# Mutations at an antibody interface with SdhE

The site on the FAD assembly factor SdhE from Kangiella asks a binder to cover nonpolar side chains while accommodating charges beside them. The target's helices present L18, V22, V23, Y55, I58, M59, I79 and I83 alongside polar E19, K76 and N80, and a loop adds G60, Y61 and E62. All structures and binding outcomes here are computed, and none has been checked by experiment.

Target: MTDEQLKKLHWASRRGMLELDVVLIPYLEEEACQFDDAKSAEYATFLEQDDPDLYAWIMGYETPKPEFEGFVIAIKEFINKKIK

Starting antibody Fv: VH: QVQLVQSGAEVKKPGASVKVSCKASGYTFLAYELSWVRQAPGQGIEWMGWIIPFFGSANYAQKVQGRVTMTTDRSTSTAYMDLRSLRSDDTAVYYCARLKQPFEVNPSSPDNIPVWGQGTTVTVSS VL: DVVMTQSPLSLPVTLGQPASISCRSSQSLLSKYGYNSLNWFQQRPGQSPRRLIYKASNRDSGVPDRFSGSGSGTDFTLKISRVEAEDVGFYYCMQHSPHSVTFGGGTKVEIK

Numbering is sequential along each chain. Antibody residues are marked heavy or light, and each mutant is compared with the template, the best design up to that point. Initially, the heavy chain lies mainly against the target's helices and the light chain against the loop around target Y61.

## Heavy V105->T

Heavy V105->T leaves predicted affinity about the same. In CDR-H3, valine only grazes target K76, whereas the similarly shaped but polar threonine rests against K76 and E77. The added contact brings no clear benefit, and the template keeps valine.

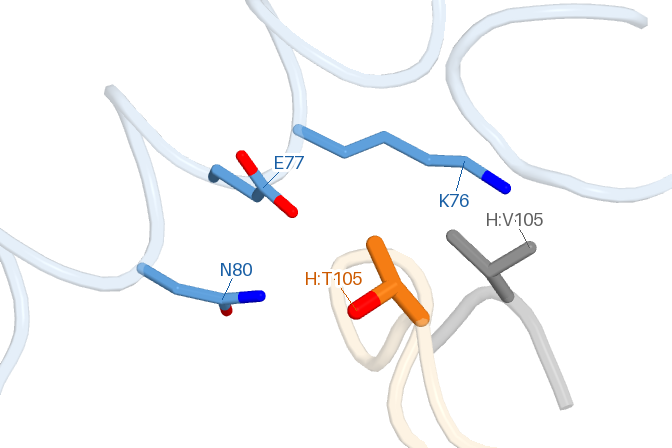
Heavy V105->T with target K76, E77 and N80; close-ups show the old side chain gray, the new one orange and target residues blue. Each close-up shows one of several predicted models, with close polar atoms joined by dashes; the text goes by what most predictions agree on, which may be fewer bonds.

## Light S97->I

Light S97->I is predicted to weaken binding. This CDR-L3 serine makes only glancing contact with target Y61, and the mutant has no reliably modelled placement. A larger side chain may disturb the loop, although the contacts do not establish this. Serine stays.

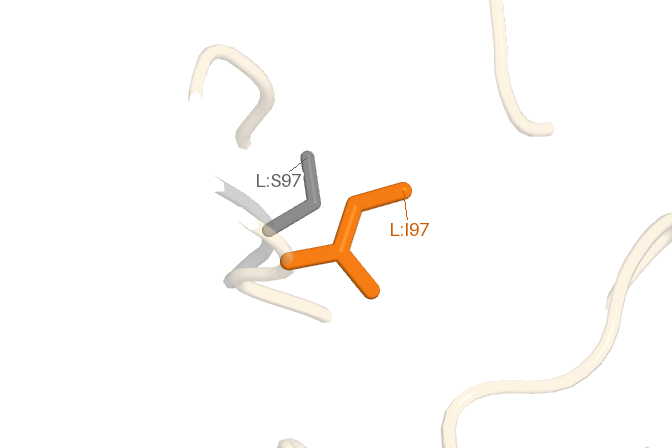
Light S97->I, overlaid on the template's pose, with no target residue near enough to draw.

## Heavy F54->Y

With heavy F54->Y, predicted affinity is higher. The CDR-H2 phenylalanine packs against target I79 and I83, and tyrosine keeps both while reaching V22. The slightly longer aromatic side chain probably bridges the two helices better. This mutant becomes the template.

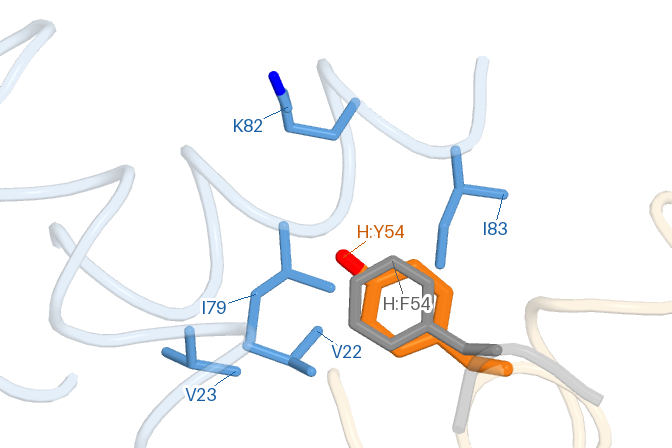
Heavy F54->Y with target V22, V23, I79, K82 and I83.

## Heavy A31->L + heavy F103->S + light H96->N

Heavy A31->L + heavy F103->S + light H96->N is predicted to weaken binding greatly. In the template, heavy A31 (CDR-H1) meets target I83, and light H96 (CDR-L3) meets target Y61. Heavy F103 (CDR-H3) covers target M59, I79 and I83, and its backbone hydrogen-bonds to N80. The mutant cannot be placed with confidence. Removing two rings plausibly costs packing, but no one mutation can be blamed, and all are dropped.

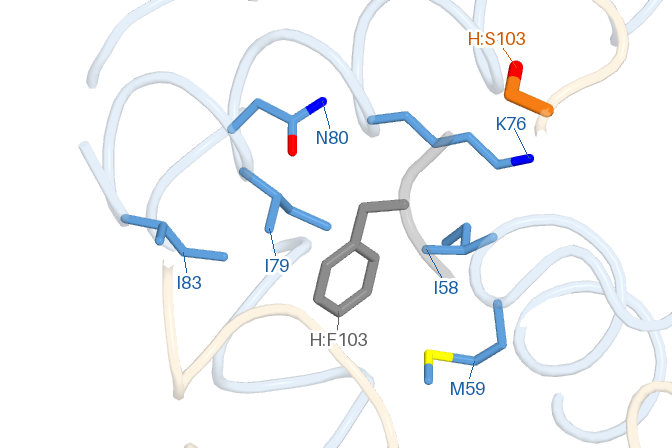
Heavy F103->S, overlaid on the template's pose, with target residues including M59, I79, N80 and I83.

## Heavy F103->Y + light Y33->R

Heavy F103->Y + light Y33->R gives much lower predicted affinity. The first mutation adds a hydroxyl to the ring lying on target M59, I79 and I83; the second puts a charge in place of a CDR-L1 ring on target T63. No dependable complex emerges. A hydroxyl may be costly among nonpolar residues, but the two effects are not separated, and neither mutation is kept.

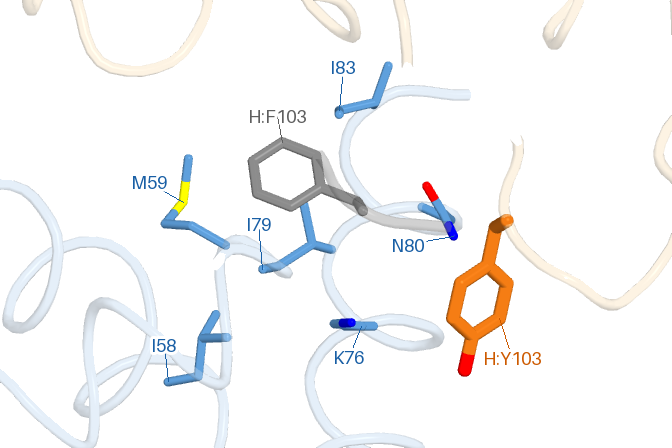
Heavy F103->Y, overlaid on the template's pose, with target residues including I58, M59, I79 and I83.

## Heavy P102->V + light S31->L + light H99->F

Heavy P102->V + light S31->L + light H99->F is predicted to strengthen binding greatly. Heavy V102 (CDR-H3) packs against target M59, as proline did. Light L31 (CDR-L1) reaches target Y61 and E62 where serine had no stable contact, while light position 99 (CDR-L3) has none before or after.

Elsewhere, heavy K100 gains a hydrogen bond to the target M59 backbone, and heavy F103 extends to target V23 and I58. Heavy F55 loses target V23, and heavy S57 loses its hydrogen bond to target E19. CDR-H3 may be seating more deeply, though the credit cannot be divided. All three mutations enter the template.

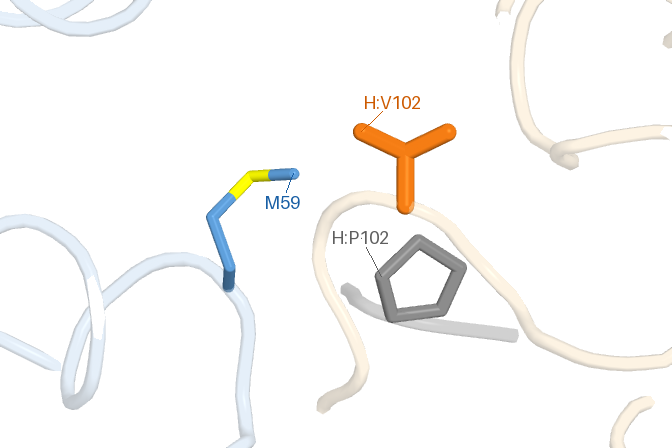
Heavy P102->V with target M59.

## Heavy L30->M + light Y33->W

For heavy L30->M + light Y33->W, predicted affinity is higher. Heavy position 30 (CDR-H1) only brushes target I83 with either residue. Light Y33 lies against target D53, W57, E62 and K65, whereas tryptophan merely skims E62. The contacts do not explain the gain. Both mutations are carried forward.

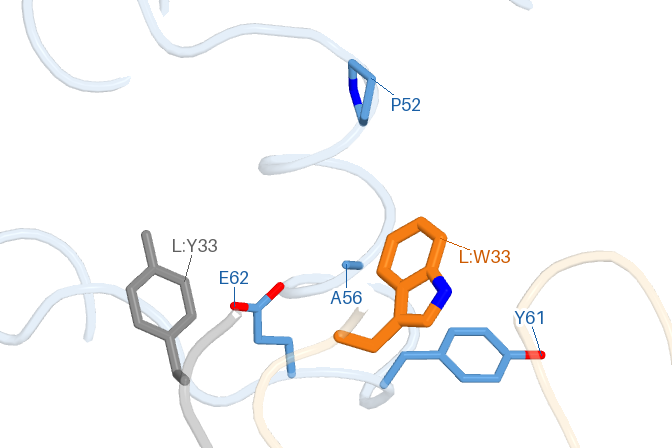
Light Y33->W, with the previous binder overlaid on the new pose, beside target P52, A56, Y61 and E62.

## Heavy Y54->R + light S97->R

Heavy Y54->R + light S97->R is predicted to weaken binding sharply. Heavy R54 retains target I83 but gives up V22 and I79, while light R97, like serine, hardly reaches target Y61. New contacts from heavy T28, heavy F55 and light F99 to target I83, L18 and Y55, respectively, do not compensate. A charged chain probably covers the helices less well than a ring, though both mutations may contribute. The template stands.

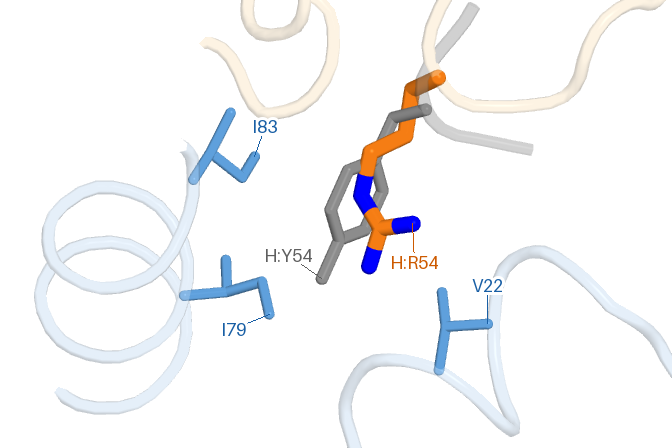
Heavy Y54->R with target V22, I79 and I83.

## Heavy Y54->G

Heavy Y54->G makes predicted affinity much lower. Glycine removes the side chain that spans target V22, I79 and I83, and the antibody's placement becomes uncertain. This single mutation suggests that the ring is an anchor, and tyrosine is retained.

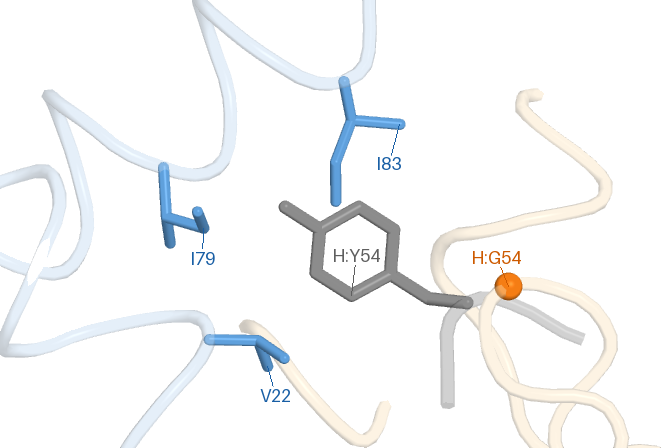
Heavy Y54->G, overlaid on the template's pose, with target V22, I79 and I83.

## Heavy F55->N

Heavy F55->N is predicted to weaken binding substantially. This CDR-H2 ring packs against target E19, V22 and M59, and no credible arrangement is found without it. A small polar amide probably cannot replace its broad nonpolar face. Phenylalanine stays.

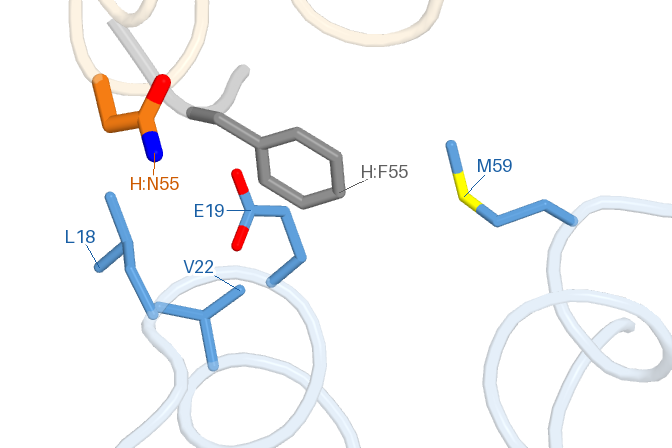
Heavy F55->N, overlaid on the template's pose, with target L18, E19, V22 and M59.

## Heavy K100->D + heavy F103->L

With heavy K100->D + heavy F103->L, predicted affinity is far lower. The CDR-H3 lysine hydrogen-bonds to the target M59 backbone and lies along Y61, while heavy F103 covers target V23, I58, M59, I79 and I83. The mutant's position is unresolved. Aspartate is shorter and oppositely charged, and leucine offers less surface than the ring, so either could be responsible. Both are discarded.

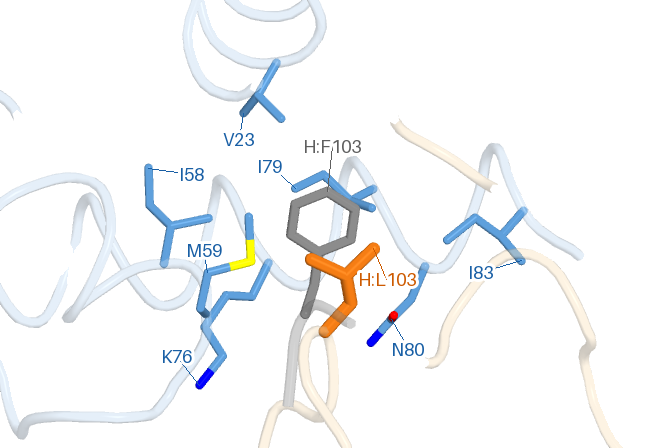
Heavy F103->L with target residues including V23, I58, M59, I79 and I83.

## Heavy F103->N

Heavy F103->N is predicted to weaken binding severely. The template's contacts with target V23, I58, M59, I79 and I83 give way to an uncertain complex. Asparagine could in principle keep the backbone hydrogen bond to target N80, so the loss probably reflects the missing ring. Phenylalanine remains.

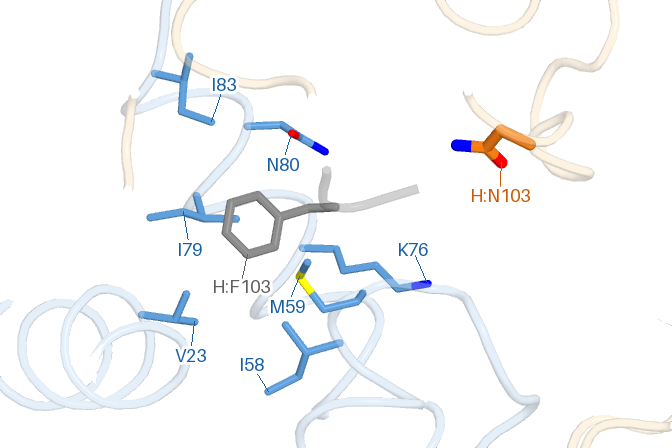
Heavy F103->N, overlaid on the template's pose, with target residues including V23, M59, I79 and N80.

## Heavy F55->P + heavy F103->L + light P98->R

Heavy F55->P + heavy F103->L + light P98->R yields much lower predicted affinity. Heavy P55 keeps target V22 but exchanges E19 and M59 for L18. Heavy L103 loses target M59 and I83, gains K76 and keeps its other contacts. Light R98 (CDR-L3) stays on target Y55, trades Y61 for M17 and forms a salt bridge with E19.

Heavy M30, heavy Y54 and light W33 also gain contacts. Together these additions apparently cannot offset losses that include both rings on target M59. The template is unchanged.

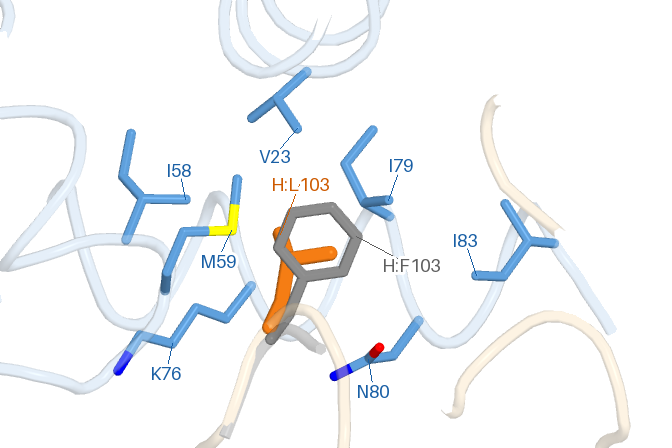
Heavy F103->L with target residues including V23, I58, M59, K76 and I79.

## Heavy S57->L

After heavy S57->L, predicted affinity is essentially unchanged. This CDR-H2 serine has no persistent contact in the template, whereas leucine reaches target L18 and E19. Packing at this edge seems to add little, and serine is kept.

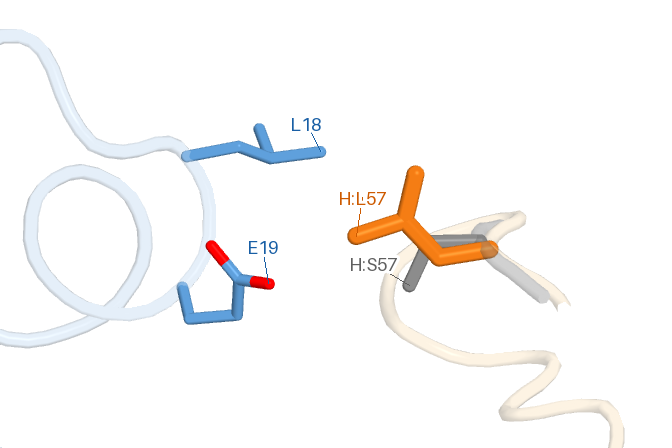
Heavy S57->L with target L18 and E19.

## Light Y35->F + light P98->L

Light Y35->F + light P98->L is predicted to weaken binding. In CDR-L1, light Y35 only grazes target Y61, while phenylalanine packs against Y61 and E62. Light L98 keeps proline's contacts with target Y55 and Y61 and adds A56. The extra packing does not account for the decline; losing proline's rigidity or tyrosine's hydroxyl might. Neither mutation is adopted.

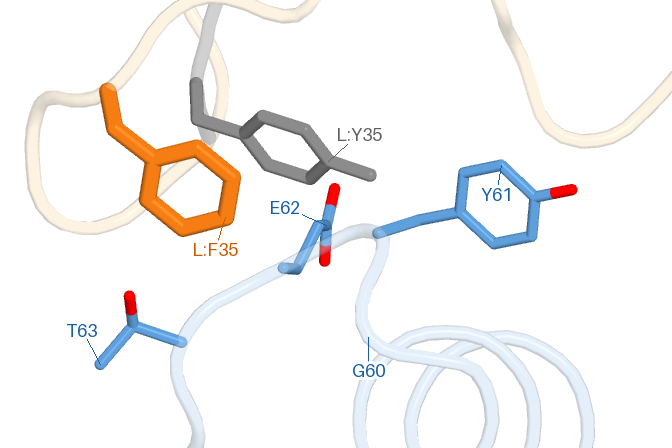
Light Y35->F with target G60, Y61, E62 and T63.

## Light S97->R

Light S97->R alone gives lower predicted affinity. Contact with target Y61 stays marginal, although light W33 gains target T63 and light F99 gains target Y55. As with isoleucine, added bulk may perturb the loop, so serine stays. The drop is smaller than when paired with heavy Y54->R, implying that the heavy mutation carries its own cost.

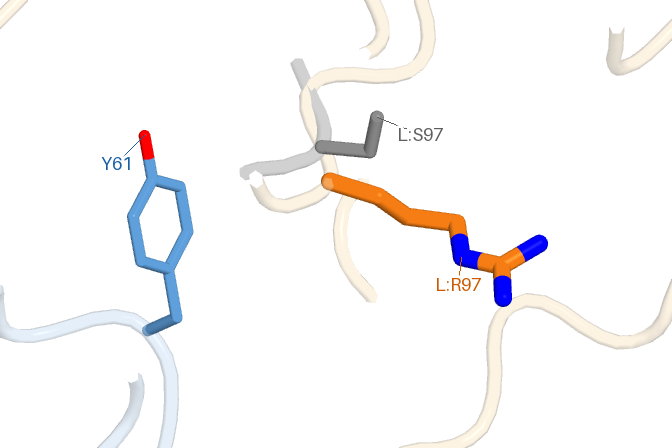
Light S97->R with target Y61.

## Heavy V102->T + heavy F103->Q

Heavy V102->T + heavy F103->Q is predicted to weaken binding drastically. Both mutations put polar groups where the template packs against target M59, and no trustworthy placement results. Losing the ring's wider contacts could suffice, given the asparagine mutant, so threonine's effect is unknown. Both are rejected.

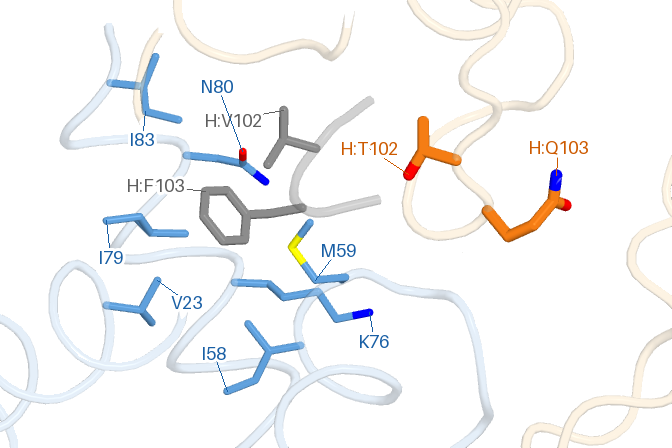
Heavy V102->T + heavy F103->Q, overlaid on the template's pose, with target residues including V23, M59, I79 and I83.

## Heavy Y54->T + heavy K100->L + heavy V102->Y

For heavy Y54->T + heavy K100->L + heavy V102->Y, predicted affinity is much lower. Threonine removes the ring on target V22, I79 and I83, leucine lacks lysine's hydrogen-bonding amine, and tyrosine adds bulk beside target M59. The complex is not modelled reliably, and the separate costs are unknown. None is kept.

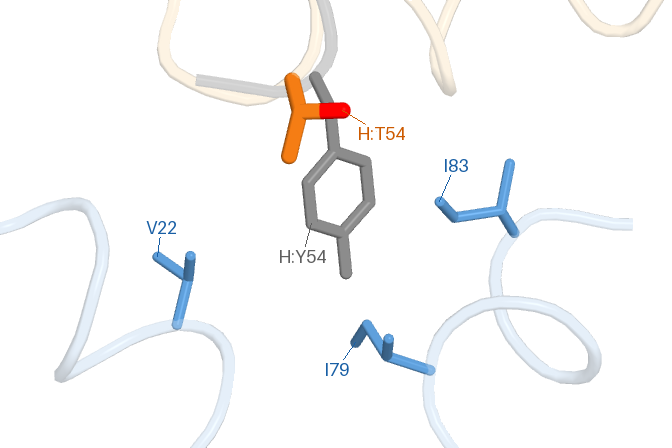
Heavy Y54->T, overlaid on the template's pose, with target V22, I79 and I83.

## The resulting design and what the site favors

The best design carries heavy L30->M + F54->Y + P102->V and light S31->L + Y33->W + H99->F. Its interface is modelled with confidence, and its predicted affinity is far higher than that of the starting antibody.

Final Fv: VH: QVQLVQSGAEVKKPGASVKVSCKASGYTFMAYELSWVRQAPGQGIEWMGWIIPYFGSANYAQKVQGRVTMTTDRSTSTAYMDLRSLRSDDTAVYYCARLKQVFEVNPSSPDNIPVWGQGTTVTVSS VL: DVVMTQSPLSLPVTLGQPASISCRSSQSLLLKWGYNSLNWFQQRPGQSPRRLIYKASNRDSGVPDRFSGSGSGTDFTLKISRVEAEDVGFYYCMQHSPFSVTFGGGTKVEIK

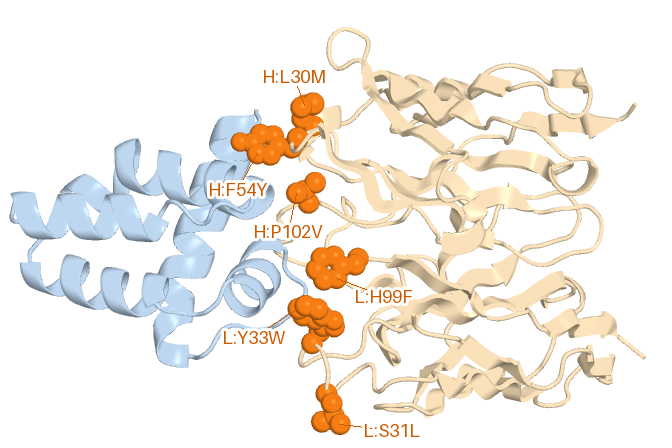
The final complex, with the target pale blue, the antibody pale orange and side chains that differ from the start as orange spheres.

The predictions favor three heavy-chain aromatic rings on the target's nonpolar helices: Y54 over target V22, I79 and I83; F55 over target E19, V22 and M59; and F103 over target V23, I58, M59, I79 and I83. At heavy position 54, tyrosine is preferred to phenylalanine.

Supporting residues are less well tested individually. Compact heavy A31 and V102 meet target I83 and M59, respectively, and the long heavy K100 hydrogen-bonds to the target M59 backbone. The backbones of heavy F103 and E104 bond to target N80 and K76. The rings of light H96 and P98 pack against target Y61, with a small serine favored between them.

The predictions argue against small, polar or charged replacements for the three aromatic anchors, and against bulk at light position 97. Extra contact at heavy positions 57 and 105 brings no evident gain, and a new salt bridge does not rescue a design that gives up its central nonpolar packing.